The surface this binder covered was a largely helical, highly charged patch on a tautomerase cis-CaaD-like domain-containing protein from Trichoderma, where arginines lay alongside glutamates and glutamines. The binder was a helical minibinder of 67 residues. Every effect on binding described here came from a computed assessment of modelled structures, not from an experiment.

Target sequence: MPLYEVQHYIPLSLEERNKFAKEITRIHTREFITPSLFVNVQFTELKEGSSFIAGEEEKTNRVIAFLRGGPRTREQFVDVTKQVKKAWDEIMNEGKAVWGERQLSLVGVIDGLAGGLEHDFVAPEAGKDVAWLKNHKSDFQKLASEGNNLFVGILQEMQNREDLVAKLQQD

Starting binder sequence: ELDEFQRLSIAEREAAYLAARDDPEFRAFAARVEASGGRESNYNGDPVDVYEDFLIRRHREREAAAQ

Predicted structure:
Amino acid sequence: MPLYEVQHYIPLSLEERNKFAKEITRIHTREFITPSLFVNVQFTELKEGSSFIAGEEEKTNRVIAFLRGGPRTREQFVDVTKQVKKAWDEIMNEGKAVWGERQLSLVGVIDGLAGGLEHDFVAPEAGKDVAWLKNHKSDFQKLASEGNNLFVGILQEMQNREDLVAKLQQD
Amino acid sequence: ELDEFQRLSIAEREAAYLAARDDPEFRAFAARVEASGGRESNYNGDPVDVYEDFLIRRHREREAAAQ
């Protein structure tokens, strides 16, 4: 967690999906100072007849994000939505805000996700990430030593991503 | 500066990284990040993101020195 679901009518190339997923991950992890392993992005292609606005079929695209509950603020969530919209425009639409089928018409955040199990770890409440990372570091090391590259990645991030490193060093 | 970099577009951040990637201080930082990679199969820190981490570290060091 989080999960960012990209609901899209327009076909997106693998390159476009890769760029957008990476930028969403950067936006989220820099805003909330969390490890990237737990940022999930999913692309869901919408069929004709799937989307209605004001009672009429409108073929537009959306991002809905499902985030953990905790002390995060409305202002932080709004900032995330604006950055996600800007990233869509930069990647999909040459930096221009557009209307219609290439529009990202809705970016929403649903917080208050009460719990989660991710790669067999029970997710912490938002804001408890640093203590949780320290508490599970030996579990991550074991999985990495067994060849699980996801956990090689989280250990590298805990060592090298400076905003996270700064938080981990605060004892 | 870190604040200026973080306000840039995706393309502008990439351009800033490319202009700075031969800086010896950044290269030393990037080498330390690469050396901590262990197995190479899934580590793929975007070099632009590594450059942002370098700017964050340098910003923190400058704040500490100003005390």
């Amino acid at each position: 967690m989080p999960l960012y679901e990209v609901q899209h009518y327009i076909p997106l190339s693998l390159e476009e999906r890769n760029k957008f997923a990476k930028e969403i991950t950067r936006i989220h992890t820099r805003e909330f100072i969390t490890p990237s392993l737990f940022v999930n992005v999913q692309f869901t292609e919408l069929k004709e007849g799937s989307s209605f606005i004001a009672g009429e079929e409108e073929k537009t695209n959306r991002v809905i994000a499902f985030l953990r509950g905790g002390p995060r603020t409305r202002e932080q969530f709004v900032d995330v939505t604006k950055q996600v919209k800007k990233a869509w425009d930069e990647i999909m639409n040459e930096g221009k805000a557009v209307w219609g089928e290439r529009q990202l018409s809705l970016v929403g955040v649903i917080d208050g996700l009460a719990g989660g199990l991710e790669h067999d770890f029970v997710a912490p409440e938002a804001g408890k990430d640093v203590a949780w990372l320290k508490n599970h570091k030996s579990d991550f090391q074991k999985l990495a030593s067994e060849g699980n590259n996801l956990f090689v990645g989280i250990l590298q991030e805990m060592q090298n991503r400076e905003d996270l490193v700064a938080k981990l060093q605060q004892d | 500066e870190l604040d200026e970099f973080q306000r840039l577009s995706i393309a502008e951040r990439e351009a800033a990284y490319l202009a700075a990637r031969d800086d010896p201080e950044f290269r030393a930082f990037a080498a330390r990040v690469e050396a901590s990679g262990g197995r190479e199969s899934n580590y793929n820190g975007d070099p632009v993101d590594v450059y942002e981490d370098f700017l964050i570290r340098r910003h923190r060091e400058r704040e500490a020195a100003a005390q």

Each mutant was made from the working design, meaning the best binder up to that point, and was compared with it. The first substitution was R57F, in binder helix 4, where the arginine lay against target E162 and formed a salt bridge with it. The mutant scored about level with the starting design and was not kept. Phenylalanine still touched E162, although the salt bridge was gone, as was a contact between binder Y43 and target Q156. Packing at this position may have been enough without the charge pair.

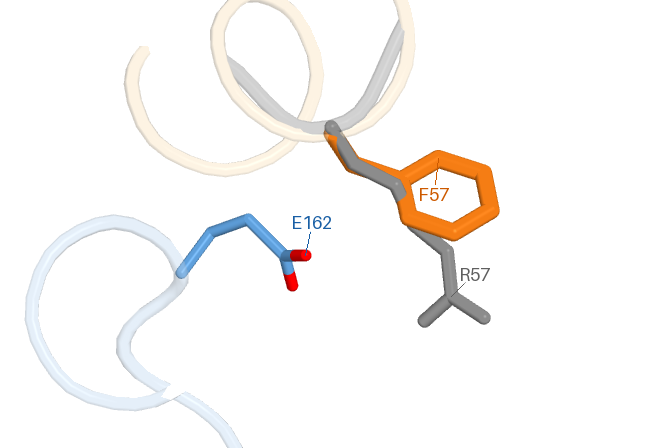
R57F beside target E162, with the old side chain in gray, the new one in orange and target residues in blue. These views use one predicted model apiece and draw its polar contacts as dashes; the description keeps to bonds found in a majority of the models.

Next came a pair, R13W in helix 2 and R60P in helix 4. Binder R13 formed a salt bridge with target E23 and rested against target R26 despite their like charges. Binder R60 paired with target E162, touched A166 and hydrogen-bonded to Q169. The double mutant was a far poorer predicted binder and could not be placed reliably on the target. Tryptophan brought bulk in place of charge, and proline tends to break helices, but this mutant alone could not apportion the blame.

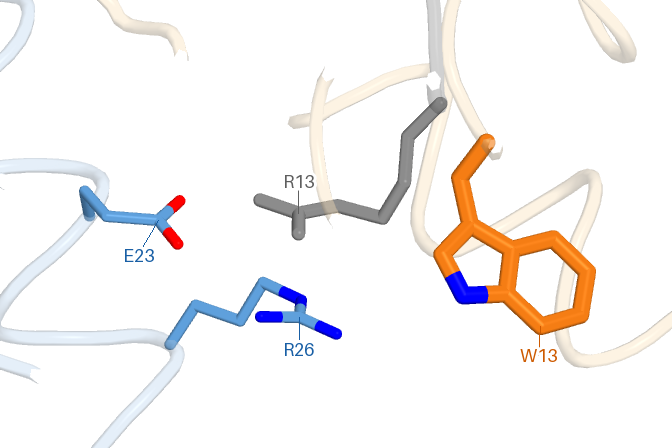
R13W laid onto the earlier design's pose, with target E23 and R26.

S36N changed a helix 3 serine that touched target Q159 and hydrogen-bonded to target N160. It was predicted to improve binding and entered the working design. Asparagine kept a hydrogen bond to N160 and gave up the Q159 contact. Elsewhere, binder R7 gained a backbone hydrogen bond with target K86, while binder Y43 lost touch with target Q156. The longer amide may have met N160 at a better angle, though the contacts did not clearly explain the gain.

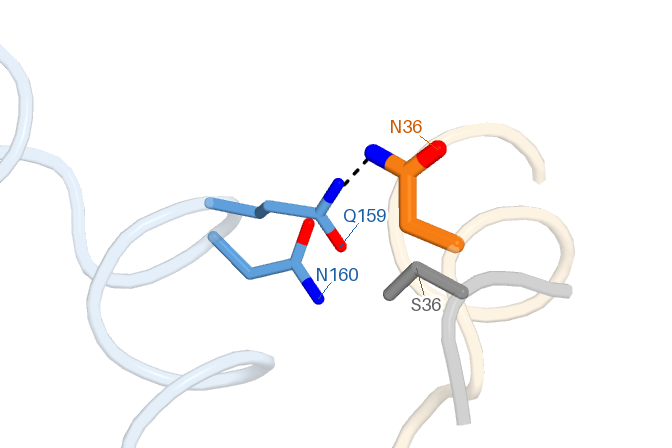
S36N with target Q159 and N160.

E52K reversed the charge of a helix 4 glutamate that formed salt bridges with target R26 and R30 and lay along the latter. This mutant scored far below the working design, and no dependable bound arrangement emerged. The likely cause was repulsion, since the lysine would have put a positive charge in front of those arginines.

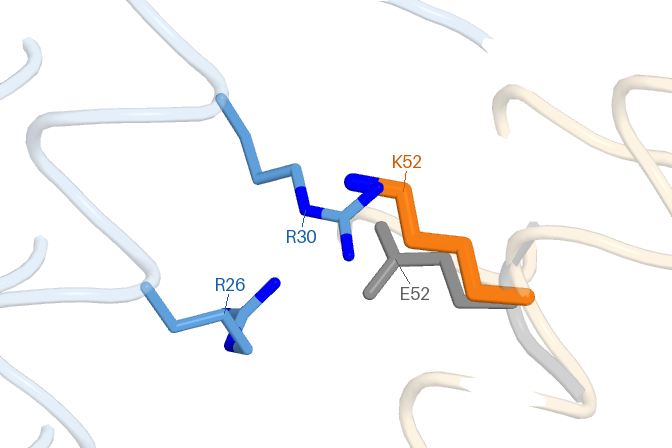
E52K with target R26 and R30.

R57F was then tried on the design carrying N36, where binder R57 still made its salt bridge with target E162. Predicted binding was essentially unchanged, and the arginine stayed. As before, the ring leaned on E162, which reinforced the inference that this particular salt bridge was dispensable.

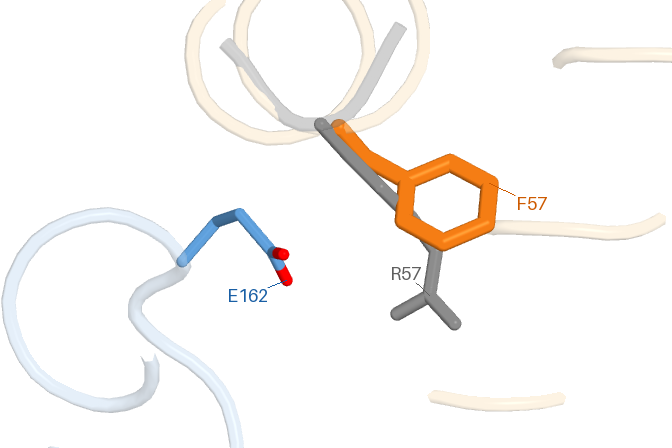
R57F in the design carrying N36, with target E162.

S41Q lengthened a serine in the loop between binder helices 3 and 4, whose partner in the working design was target Q156, through a hydrogen bond. The substitution was predicted to impair binding severely and left the binder's position uncertain. Glutamine can also form hydrogen bonds, so the trouble may have been its size or a change in the shape of the loop.

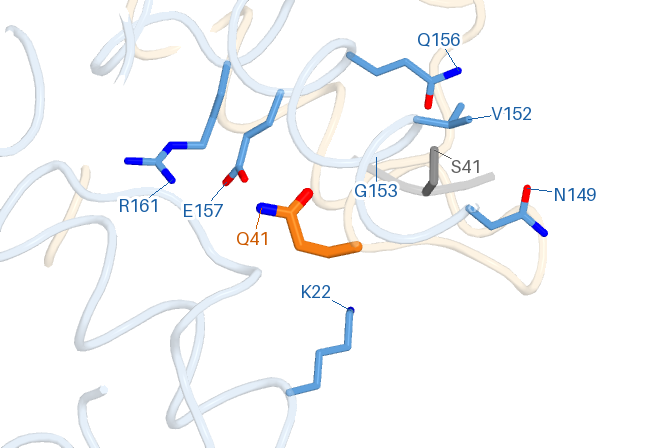
S41Q laid onto the earlier design's pose, among target residues including V152, G153, Q156 and E157.

R13P replaced the helix 2 arginine that paired with target E23 and lay against target R26. The result was a much poorer predicted binder, with no convincing fit to the target. Proline could offer neither the charge nor the reach of arginine, and its lack of a backbone amide hydrogen may also have disturbed the helix.

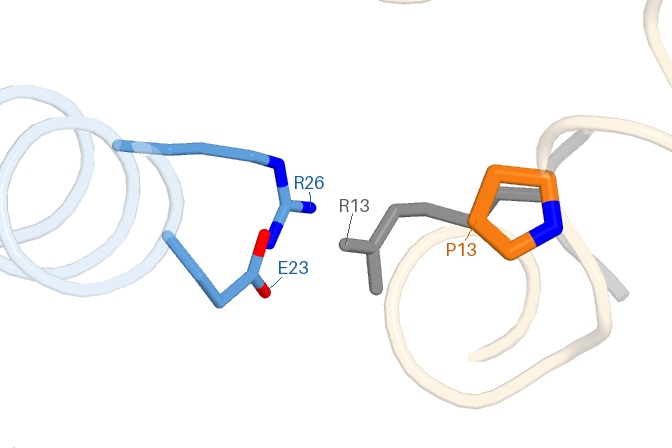
R13P superimposed on the earlier design's pose, with target E23 and R26.

E52Q put a neutral amide in place of the glutamate that bridged to target R26 and R30. It scored about the same as the working design and was not adopted. Glutamine lost the salt bridges but stayed against R30, while binder Q6 picked up contact with target R30 and a hydrogen bond to target Q83. Set beside E52K, this suggested that avoiding a positive charge mattered more here than keeping a negative one, although the Q6 contacts may have offset some loss.

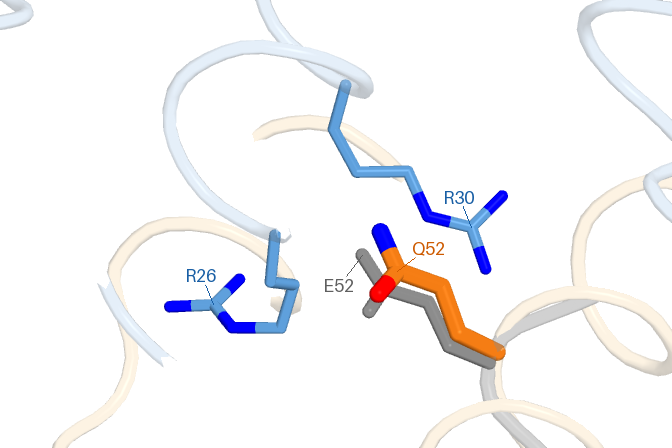
E52Q with target R26 and R30.

D53Q altered the neighbouring residue in helix 4. On the target, this aspartate formed a salt bridge with R30, touched R161 and E162, hydrogen-bonded to the E162 backbone and sat near the like-charged D163. The mutant scored below the working design. Glutamine still touched R161 and hydrogen-bonded to the backbones of E162 and D163, but the salt bridge disappeared. Binder F29 gained contact with target E162, and binder R7 lost its bond to target K86. Pairing with R30 was probably worth more than relief from the nearby negative charge.

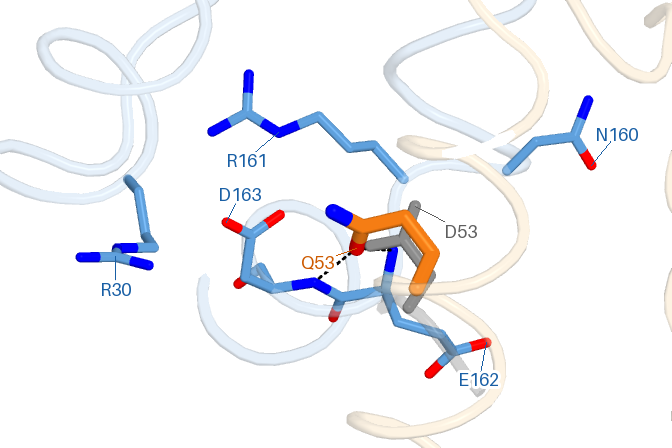
D53Q with target R30, N160, R161, E162 and D163.

S41D returned to the loop serine that hydrogen-bonded to target Q156. It was predicted to impair binding greatly, and the complex could not be modelled with confidence. An acid may have been unwelcome near target E157, but neutral glutamine had also fared badly. The simpler inference was that this spot needed something as small as serine.

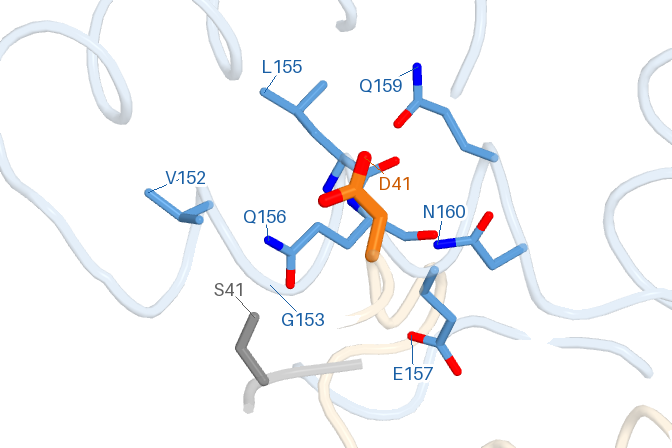
S41D laid onto the earlier design's pose, among target residues including G153, Q156, E157 and N160.

R13W was then made by itself, again replacing the arginine that met target E23 and R26. It scored far below the working design and gave no trustworthy placement. Tryptophan was therefore damaging without R60P, whose own effect remained unknown. Since both replacements at position 13 had failed, the long, flexible arginine and its salt bridge to E23 probably mattered.

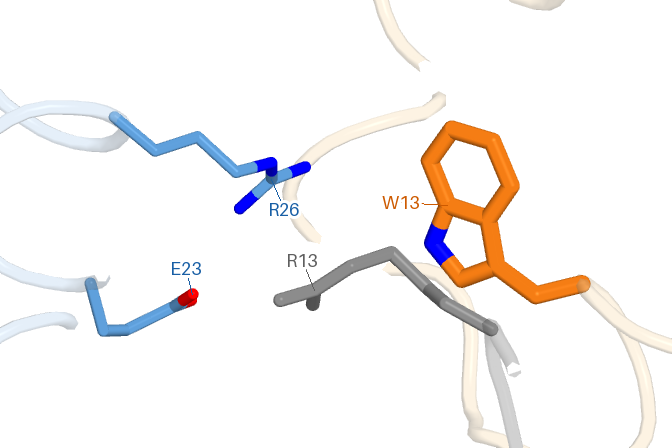
The single substitution R13W on the earlier design's pose, with target E23 and R26.

N44H changed a loop asparagine that had no persistent contact with the target. The mutant was a better predicted binder and became the working design. Histidine settled against target N160 and R161, while binder F29 gained contact with target E162 and binder Y43 with target R30. The flat, polar ring plausibly covered surface that asparagine had left unused, and may have helped seat the loop.

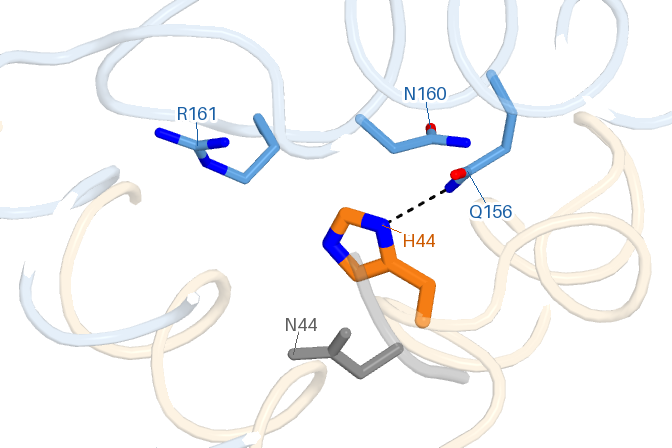
N44H with target Q156, N160 and R161, the old binder laid onto the new pose.

R57D swapped the arginine paired with target E162 for a short acid. This was predicted to impair binding sharply. Aspartate still touched E162, now placing like charges together, and binder Y43 lost its contact with target R30. Because uncharged phenylalanine had been tolerated, repulsion was a likelier explanation than the missing salt bridge.

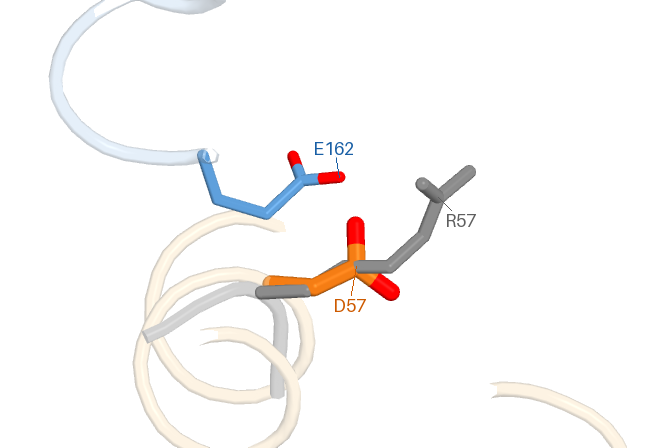
R57D with target E162.

N42R and D49V were introduced together. Binder N42, in the loop, had no regular partner on the target, while D49, in helix 4, by then formed a salt bridge with target K22. The mutant scored above the working design, and both substitutions were carried forward. R42 only grazed target L150, and V49 made a backbone hydrogen bond with target R30. The bridge from position 49 to K22 vanished, and binder D46 also lost its packing and salt bridge with that lysine. The loop and adjoining helix may have settled more favorably, but the contacts offered no clear explanation, and neither substitution could be credited alone.

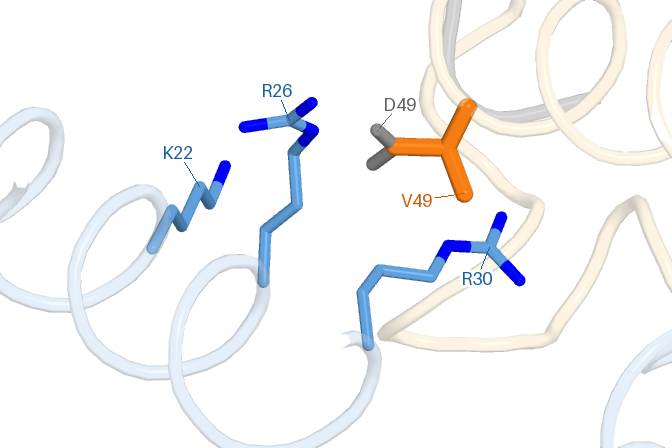
D49V with target K22, R26 and R30.

R21Q neutralized a helix 2 arginine that made no consistent contact with the target. The mutant was a far poorer predicted binder. Glutamine did not engage the target either. However, binder Y43 lost its packing against target T29 and its hydrogen bond to target R30, and binder I56 lost touch with target D163, while binder S9 gained contact with target E90. The effect was presumably indirect, perhaps through the way the binder's helices held together.

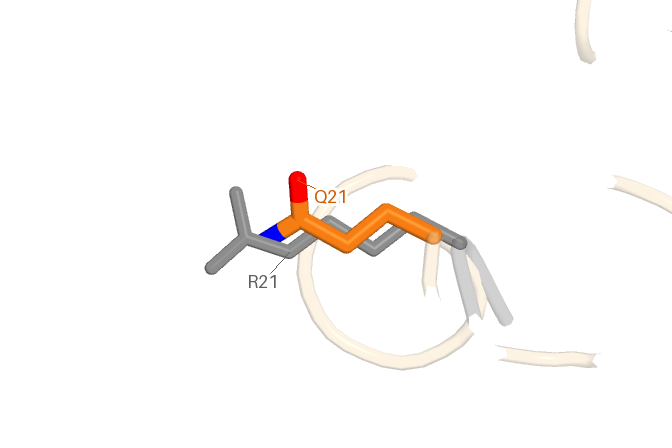
R21Q, with no target residue near enough to be drawn.

Y43S shortened a loop tyrosine that now nestled among target T29, R30, S36, E157 and R161 and hydrogen-bonded to T29 and R30. It scored far below the working design. Serine merely brushed target E157, and a new backbone hydrogen bond between binder A11 and target E90 did not compensate. Serine kept a hydroxyl but apparently lacked the reach and ring surface to span this site.

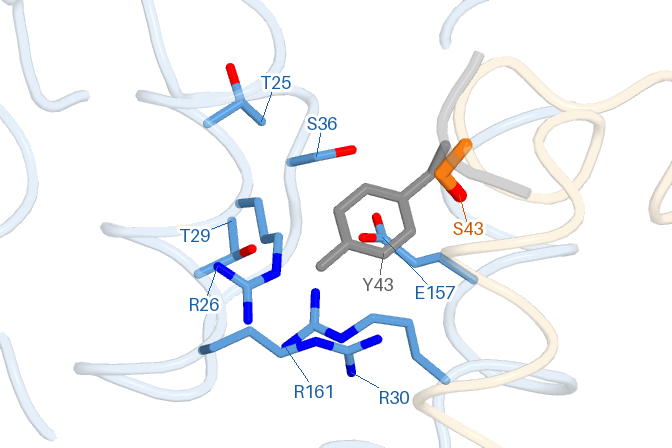
Y43S among target residues including T29, R30, S36, E157 and R161.

The best design overall carried S36N, N42R, N44H and D49V. It was a far better predicted binder than the starting design, and its interface was modelled with confidence.

Final binder sequence: ELDEFQRLSIAEREAAYLAARDDPEFRAFAARVEANGGRESRYHGDPVVVYEDFLIRRHREREAAAQ

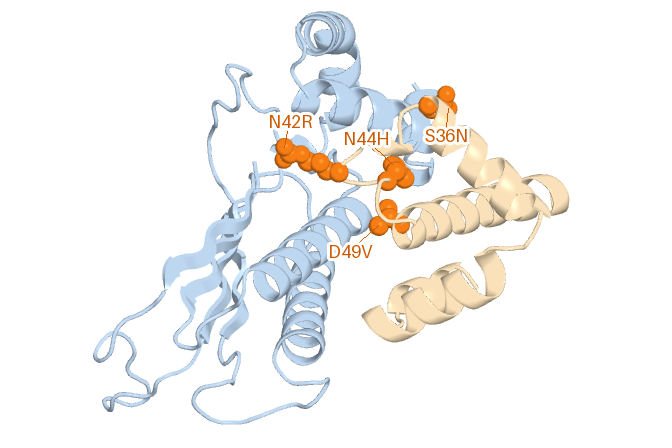
The whole final complex, with the target in pale blue, the binder in pale orange and side chains that differ from the start as orange spheres.

Taken together, the predictions favored a binder with a closely fitted loop: a small serine at 41 against target Q156, a tyrosine at 43 reaching target T29, R30 and R161, and a histidine at 44 against target N160 and R161. Around that loop, they favored asparagine at 36 for target N160, arginine at 13 for target E23 and aspartate at 53 for target R30. Arginine at 42 and valine at 49 were favored as a pair, and binder R21 appeared worth keeping despite lying off the interface. Binder I10, F29, V33, I56 and R60 also contacted the target, but were never varied singly.

Positions 52 and 57 accepted neutral glutamine and phenylalanine, respectively. What the predictions penalized there was a charge matching the target's own: positive at 52, facing target R26 and R30, or negative at 57, facing target E162. They also argued against larger side chains at 41, a small one at 43, and tryptophan or proline at 13.